Student: The target is the A subunit of a type IIA topoisomerase from Euryarchaeota.

Target sequence: MGSYFRGDVLLAPLCIAPGRGQKTRPVVVLATRGRSDLVVSPVSGSPPFEGPVVPLSLTDFSEGGLALSGDSYLLTTRICTIRAADVVGKKGRLSEEAIRELLP

Starting minibinder: RPRRLISPREAILRVLRRIIAFLEAIKGFSRLARRVARLYEKLREGRATARDRRKIENVMEVLDDMKPGDDPEDVARRMERIVNQ

Backbone model:
């Protein structure tokens, strides 16, 4: 069993767009898959041009948070699978209310 | 507790205003700030081309990648390279 659960907010390497290199970014865990994989949605300080605008704020966290220069957005059109071993660290956890309201 | 809904355009315009303010606070980057303001206006008026949108996305990413301790002038120069392409 990994040490991560739905609603955890982690820092992990991802590619968000084609033609861009891999970058370490905040992600929200949506599900665990087997013992080694996590289904995640990236978090960005940049809102998307298309798709839903899902803002995150410190009031959405029950533990920790994100120290950003501005607002944060959950990129639900960019859901992907990462390996738990690639996680750099845990930043916090969303409240149960935020999990129900914001996560697919 | 309902969330306030905003359009993607309005959300992006808010980030661009922050970038403009950031650039205006750095000596020597007022011209760059005005170029970003032109991208802001194109987007607000629905006139942003695909090339304009790529510039906006890339400039926003530079801001998103900024870390405590980064030199503001180096960040601004990265933005300048994007805008002037």
């Amino acid at each position: 069993m990994g040490s991560y659960f739905r609603g955890d907010v982690l820092l992990a390497p991802l590619c968000i767009a084609p033609g861009r290199g891999q970058k370490t970014r905040p992600v929200v865990v949506l599900a665990t898959r087997g013992r080694s994989d996590l289904v995640v949605s990236p978090v960005s300080g940049s809102p998307p041009f298309e798709g839903p605008v899902v803002p995150l704020s410190l009031t959405d966290f029950s533990e920790g948070g994100l120290a950003l220069s501005g607002d944060s957005y959950l990129l639900t059109t960019r859901i992907c699978t990462i390996r738990a071993a690639d996680v750099v660290g845990k930043k916090g956890r969303l409240s149960e209310e935020a999990i129900r309201e914001l996560l697919p | 507790r309902p969330r306030r809904l905003i359009s993607p355009r309005e959300a992006i315009l808010r980030v661009l205003r922050r970038i403009i303010a950031f650039l205006e606070a750095i000596k020597g980057f007022s011209r760059l700030a005005r170029r970003v303001a032109r991208l802001y206006e194109k987007l607000r008026e629905g006139r942003a081309t695909a090339r304009d949108r790529r510039k906006i996305e890339n400039v926003m990413e530079v801001l998103d990648d900024m870390k405590p301790g980064d030199d503001p002038e180096d960040v601004a120069r990265r933005m300048e390279r994007i805008v002037n392409q």

All structures and binding effects here are computed, not measured.

What does E57L do, where binder Glu57 in helix 3 rests against target Phe49?

Tutor: Predicted affinity rises sharply, making this the best design so far. Leu57 keeps that contact, and a hydrocarbon side chain probably suits the aromatic ring better than a charged carboxylate.

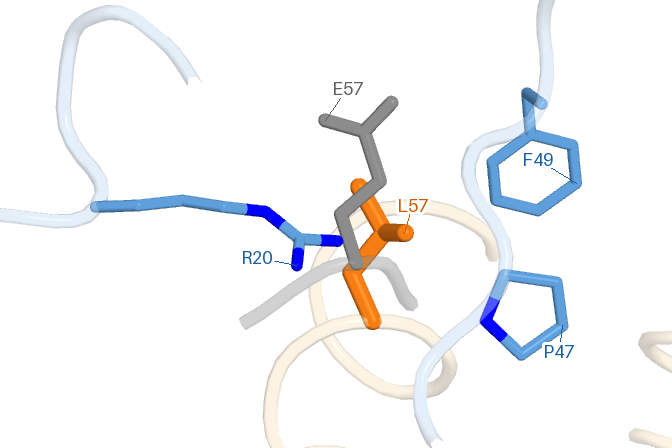
E57L, with the old side chain gray, the new one orange, and target Arg20, Pro47 and Phe49 blue. The close-ups each come from a single predicted structure, whose polar contacts are dashed; the text goes by what most predictions agree on, which may be fewer bonds.

Student: Keeping Leu57, what about L5I with P8A? Leu5, in the binder's opening loop, touches target Pro52, while Pro8 in helix 1 meets target Phe49 through Pro52.

Tutor: This design is predicted to bind far more tightly, so both mutations carry forward. Ile5 still meets Pro52, Ala8 touches only Phe49, and binder Asp64 gains a hydrogen bond to target Ser46. The helix may settle better, though this pair alone cannot assign credit.

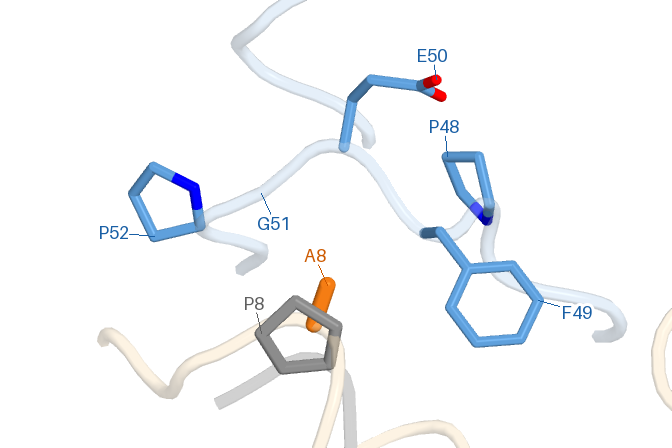
P8A beside target Pro48 through Pro52.

Student: In helix 1, Val15 contacts target Pro47 and Tyr73, and Arg18 forms a salt bridge with target Asp71. What follows from V15D with R18K?

Tutor: Predicted affinity falls steeply, and no reliable binding arrangement emerges. Burying a charge against two rings is a plausible cause, but the lysine may contribute.

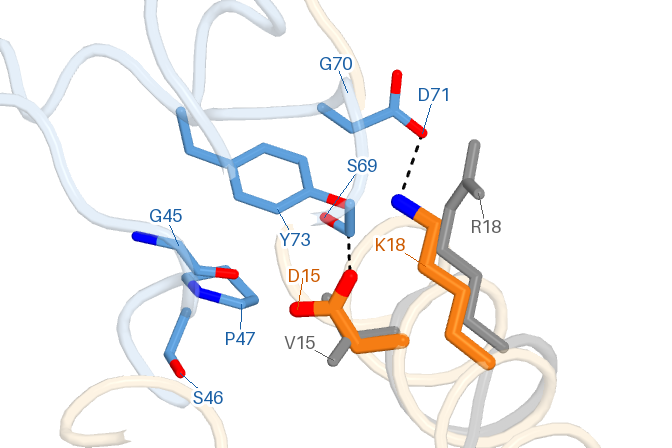
V15D and R18K near target Pro47, Asp71 and Tyr73.

Student: And I12L? Ile12, in helix 1, lies against target Pro47 and Phe49.

Tutor: It is predicted to bind much more weakly. Leu12 reaches both, but the binder's opening loop loses contacts with target Val54, Glu101 and Leu102. Different branching may shift how the binder sits.

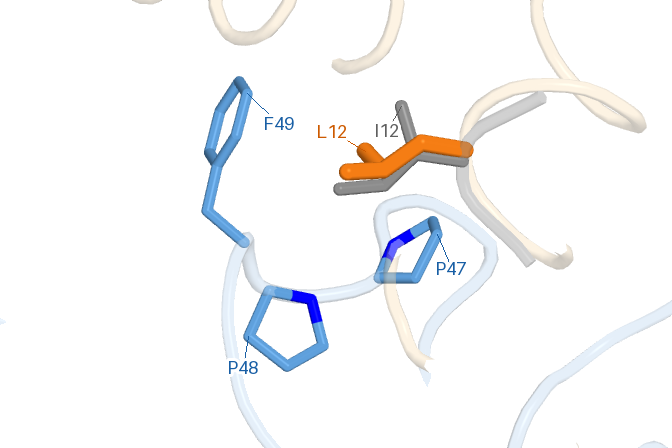
I12L beside target Pro47, Pro48 and Phe49.

Student: How about R1E with R14W? The binder's terminal Arg1 grazes the target's C-terminal end, and Arg14 in helix 1 brushes target Pro55 and Tyr73.

Tutor: Predicted affinity falls. Trp14 hydrogen-bonds to target Asp71, but Glu1 has no lasting partner and binder Val15 loses target Pro47. Removing positive charge near acidic target residues could hurt at either position.

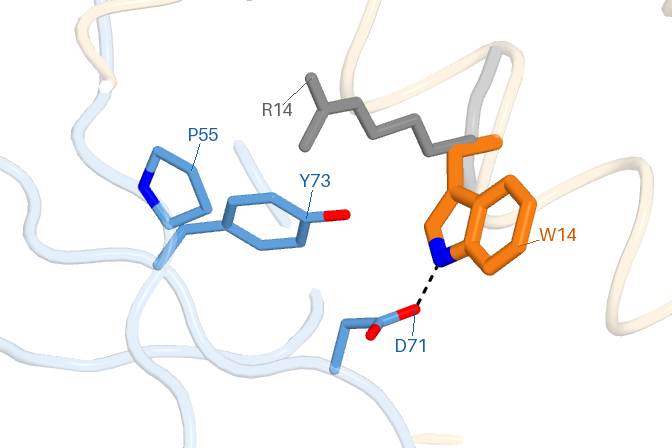
R14W near target Pro55, Asp71 and Tyr73.

Student: Binder Ile6 pairs its backbone with target Val53 and nestles against that residue and target Pro55. What if I6T accompanies V15A, at the valine facing target Pro47 and Tyr73?

Tutor: There is a large fall in predicted affinity, with no dependable placement of the binder. Both mutations remove nonpolar surface, so either could undermine packing.

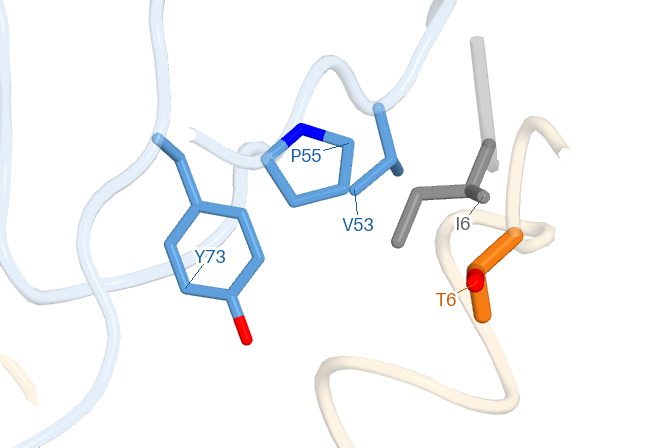
I6T beside target Val53, Pro55 and Tyr73.

Student: What does V15N alone do at that same valine?

Tutor: The design is predicted to bind far more weakly. Asn15 hydrogen-bonds to the backbone of target Gly45 but gives up both ring contacts. Together with the aspartate and alanine designs, this suggests the position needs sufficient nonpolar bulk.

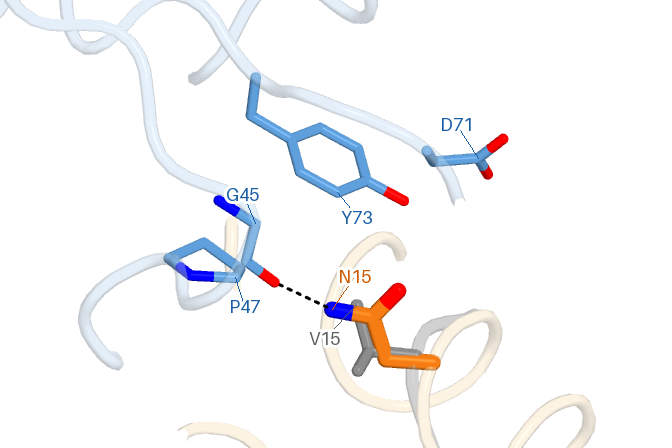
V15N near target Gly45, Pro47 and Tyr73.

Student: Glu61 in helix 3 forms a salt bridge with target Lys23. How does E61Q fare?

Tutor: Predicted affinity is essentially unchanged, and Glu61 stays. Gln61 loses the bridge and only skims target Ser46. That bridge seems dispensable, perhaps because binder Asp65 also pairs with the lysine.

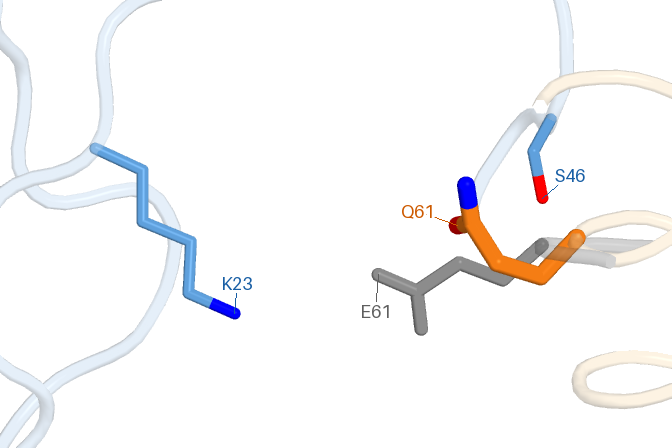
E61Q with target Lys23 and Ser46.

Student: Also in helix 3, Met60 leans on target Ser46 and Pro47, while Leu63 just reaches target Ser69. What about M60F with L63F?

Tutor: Predicted affinity falls a long way. Phe60 keeps the same partners, Phe63 finds no stable one, and binder Asp64 loses its packing against Ser46. A rigid ring may fit poorly where methionine can flex, though the pair leaves the cause open.

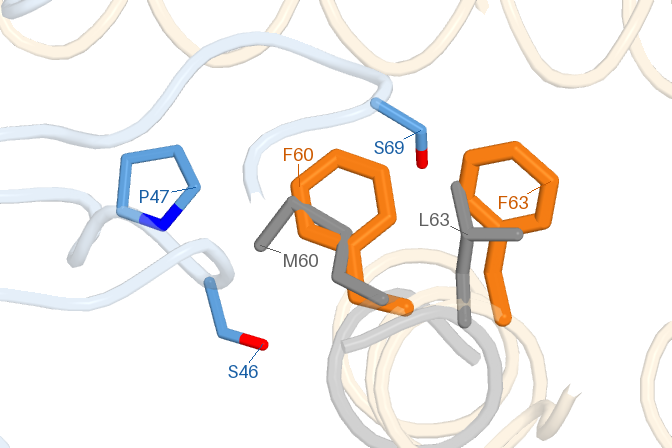
M60F and L63F near target Ser46, Pro47 and Ser69.

Student: And R14M, replacing the arginine that lightly touches target Pro55 and Tyr73?

Tutor: This one is predicted to bind more weakly. Met14 only grazes Tyr73, and the binder's opening loop loses contacts. As with tryptophan here, losing positive charge near target Asp71 might matter.

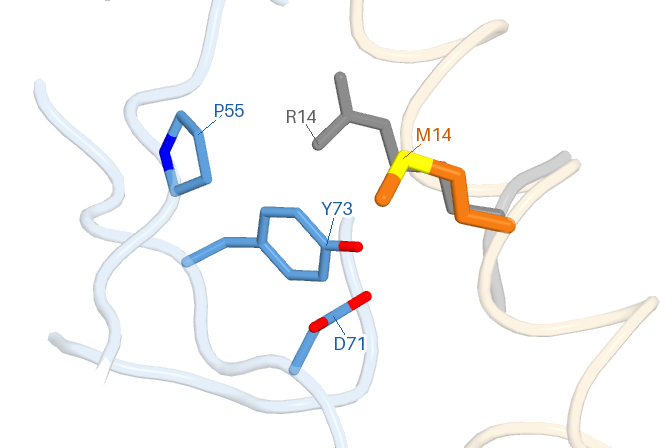
R14M near target Pro55, Asp71 and Tyr73.

Student: What of R1Y with L43H? Binder Arg1 skims the target's C-terminal end, and Leu43 in helix 2 touches target Phe49.

Tutor: Predicted affinity falls. Tyr1 holds no steady contact, while His43 still meets Phe49. The more polar histidine may suit that ring less well, but neither mutation is isolated.

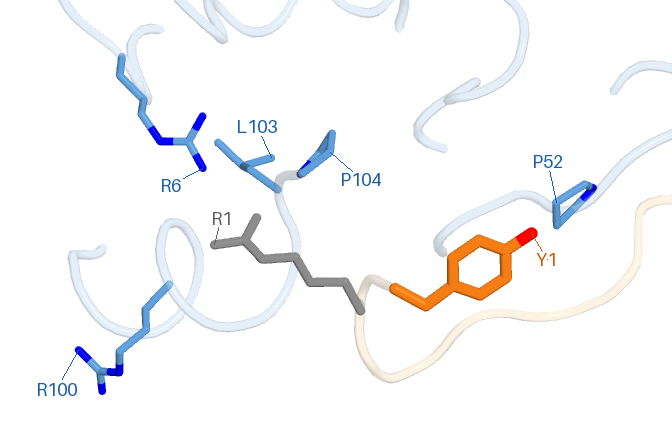
R1Y with target Arg100, Leu103 and Pro104.

Student: I5L restores the starting residue where binder Ile5 touches target Pro52. What happens?

Tutor: Predicted affinity holds about level, and Ile5 is retained. Leu5 reaches target Pro52 and Val54. Since either side chain serves, the earlier gain from L5I with P8A probably comes from Ala8.

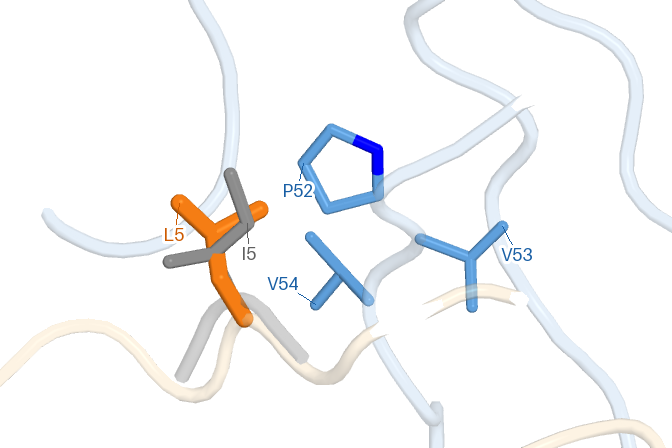
I5L beside target Pro52, Val53 and Val54.

Student: What about L63F by itself, at the leucine brushing target Ser69?

Tutor: It is predicted to bind about equally well, and Leu63 stays. Phe63 makes no persistent contact, and some opening-loop contacts disappear without evident cost. This points to M60F as the likely problem in the double phenylalanine design.

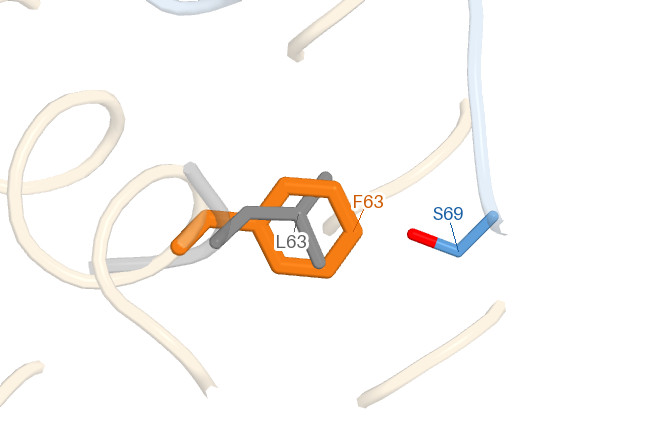
L63F near target Ser69.

Student: Suppose that leucine changes through L63Y, alongside D64N. Binder Asp64 hydrogen-bonds to target Ser46 and the backbone of target Gly45.

Tutor: Predicted affinity falls sharply. Tyr63 rests against target Ser69, while Asn64 touches Gly45 but loses both hydrogen bonds. Since position 63 tolerates phenylalanine, losing the carboxylate is the likelier cause, though tyrosine could contribute.

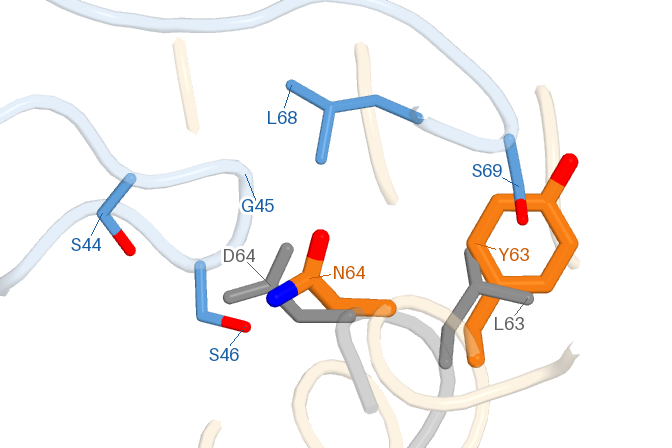
D64N and L63Y near target Gly45, Ser46 and Ser69.

Student: How does R1S with I12D do? Binder Arg1 makes only glancing contact, whereas Ile12 sits against target Pro47 and Phe49.

Tutor: The pair is predicted to bind much more weakly. Ser1 grazes target Glu101, and Asp12 keeps Phe49 but loses Pro47. A short, charged side chain probably suits this nonpolar patch poorly.

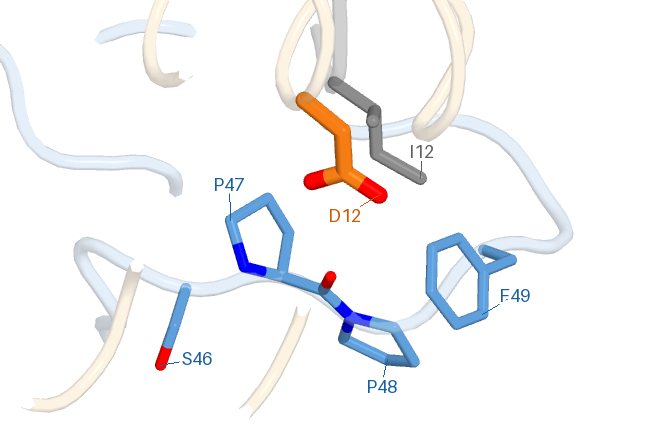
I12D beside target Ser46 through Phe49.

Student: In helix 3, Arg53 lies against target Phe49, and Asp65 forms a salt bridge with target Lys23. What comes of R53F with D65L?

Tutor: Predicted affinity falls heavily, and the binder's position becomes uncertain. Crowding around Phe49 or removing the charge pair could be responsible, but there are no trustworthy contacts to decide.

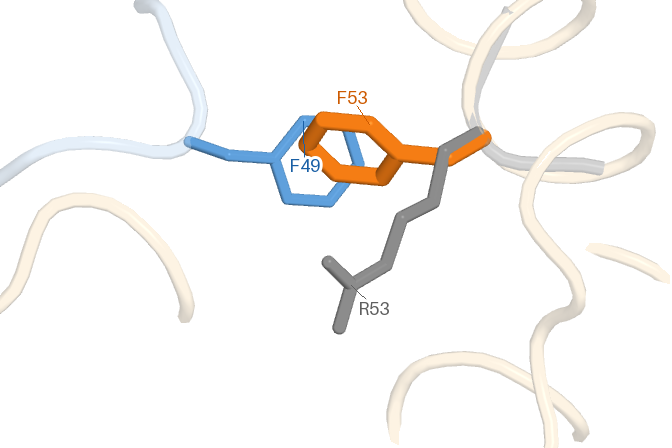
R53F near target Phe49, with the variant laid onto the earlier design's pose.

Student: Pro2, in the binder's opening loop, touches target Val54 and Leu102. What does P2D do?

Tutor: It is predicted to bind more weakly. Asp2 has no settled partner, and binder Arg3 loses its backbone hydrogen bond to target Glu101. Proline's rigid, nonpolar ring may help hold the loop down.

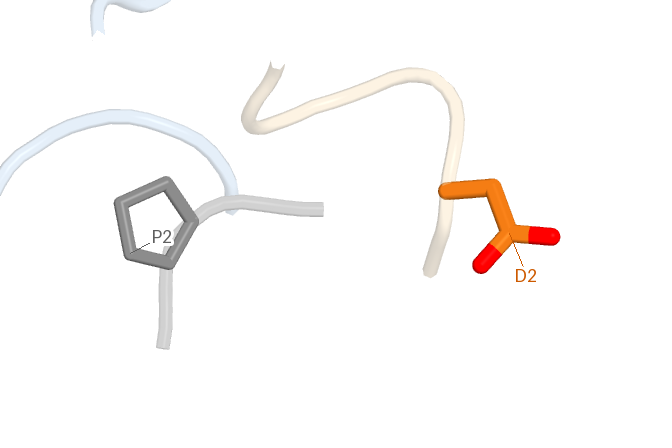
P2D, with the old binder laid onto the new pose and no target residue near enough to draw.

Student: And A11V, where Ala11 in helix 1 meets target Pro47 and Tyr73?

Tutor: Predicted affinity falls greatly, leaving no convincing bound arrangement. Valine's extra methyl groups may keep the helix from approaching those rings.

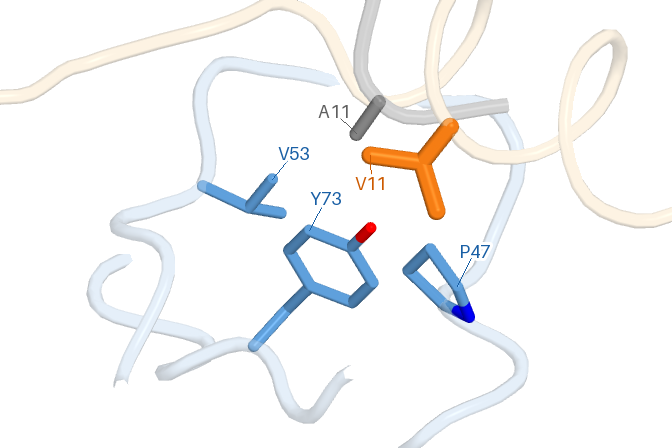
A11V with target Pro47, Val53 and Tyr73.

Student: What about A8L, at the helix 1 alanine touching target Phe49?

Tutor: This design is predicted to bind far more weakly, and it cannot be placed reliably. Alanine outperforming both proline and leucine suggests there is little room here.

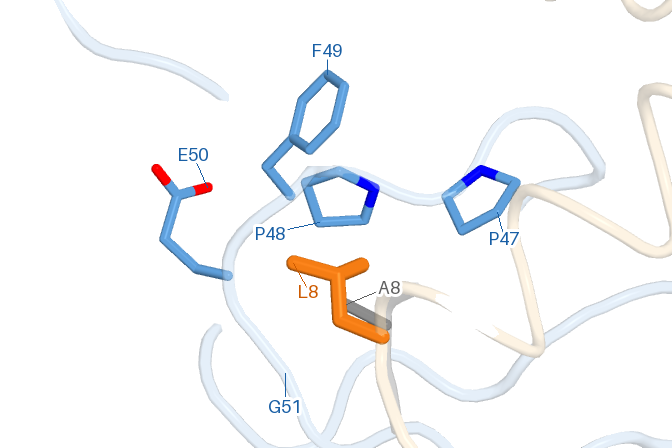
A8L near target Pro47 through Gly51, with the variant laid onto the earlier design's pose.

Student: Which design is best overall?

Tutor: The one carrying E57L, L5I and P8A, which is predicted to bind far more tightly than the start, with a confidently modelled interface.

Final sequence: RPRRIISAREAILRVLRRIIAFLEAIKGFSRLARRVARLYEKLREGRATARDRRKILNVMEVLDDMKPGDDPEDVARRMERIVNQ

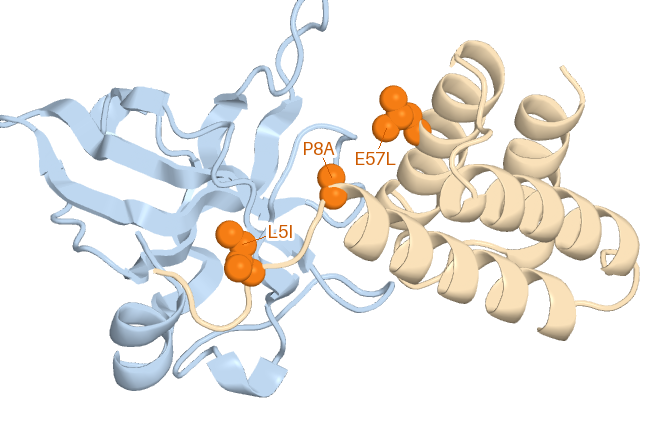
The final complex, with the target pale blue, the binder pale orange and side chains that differ from the start as orange spheres.

Student: What does this target want from a binder?

Tutor: The predictions favor a close nonpolar fit around target Pro47, Phe49 and Tyr73. On the binder, that means small alanines at 8 and 11, beta-branched Ile12 and Val15, leucine at 57, and probably Leu43 and flexible Met60.

Around that core, they favor keeping binder Pro2 against target Val54 and Leu102, Ile6 paired with target Val53, arginine at 14, and Asp64 hydrogen-bonded to target Gly45 and Ser46. Binder positions 5, 61 and 63 allow some variation.

They argue against polar or charged side chains in the nonpolar patch, and against extra bulk at 8, 11 and probably 60. Shape appears to matter as much as hydrophobicity, since even exchanging isoleucine for leucine at 12 carries a large predicted cost.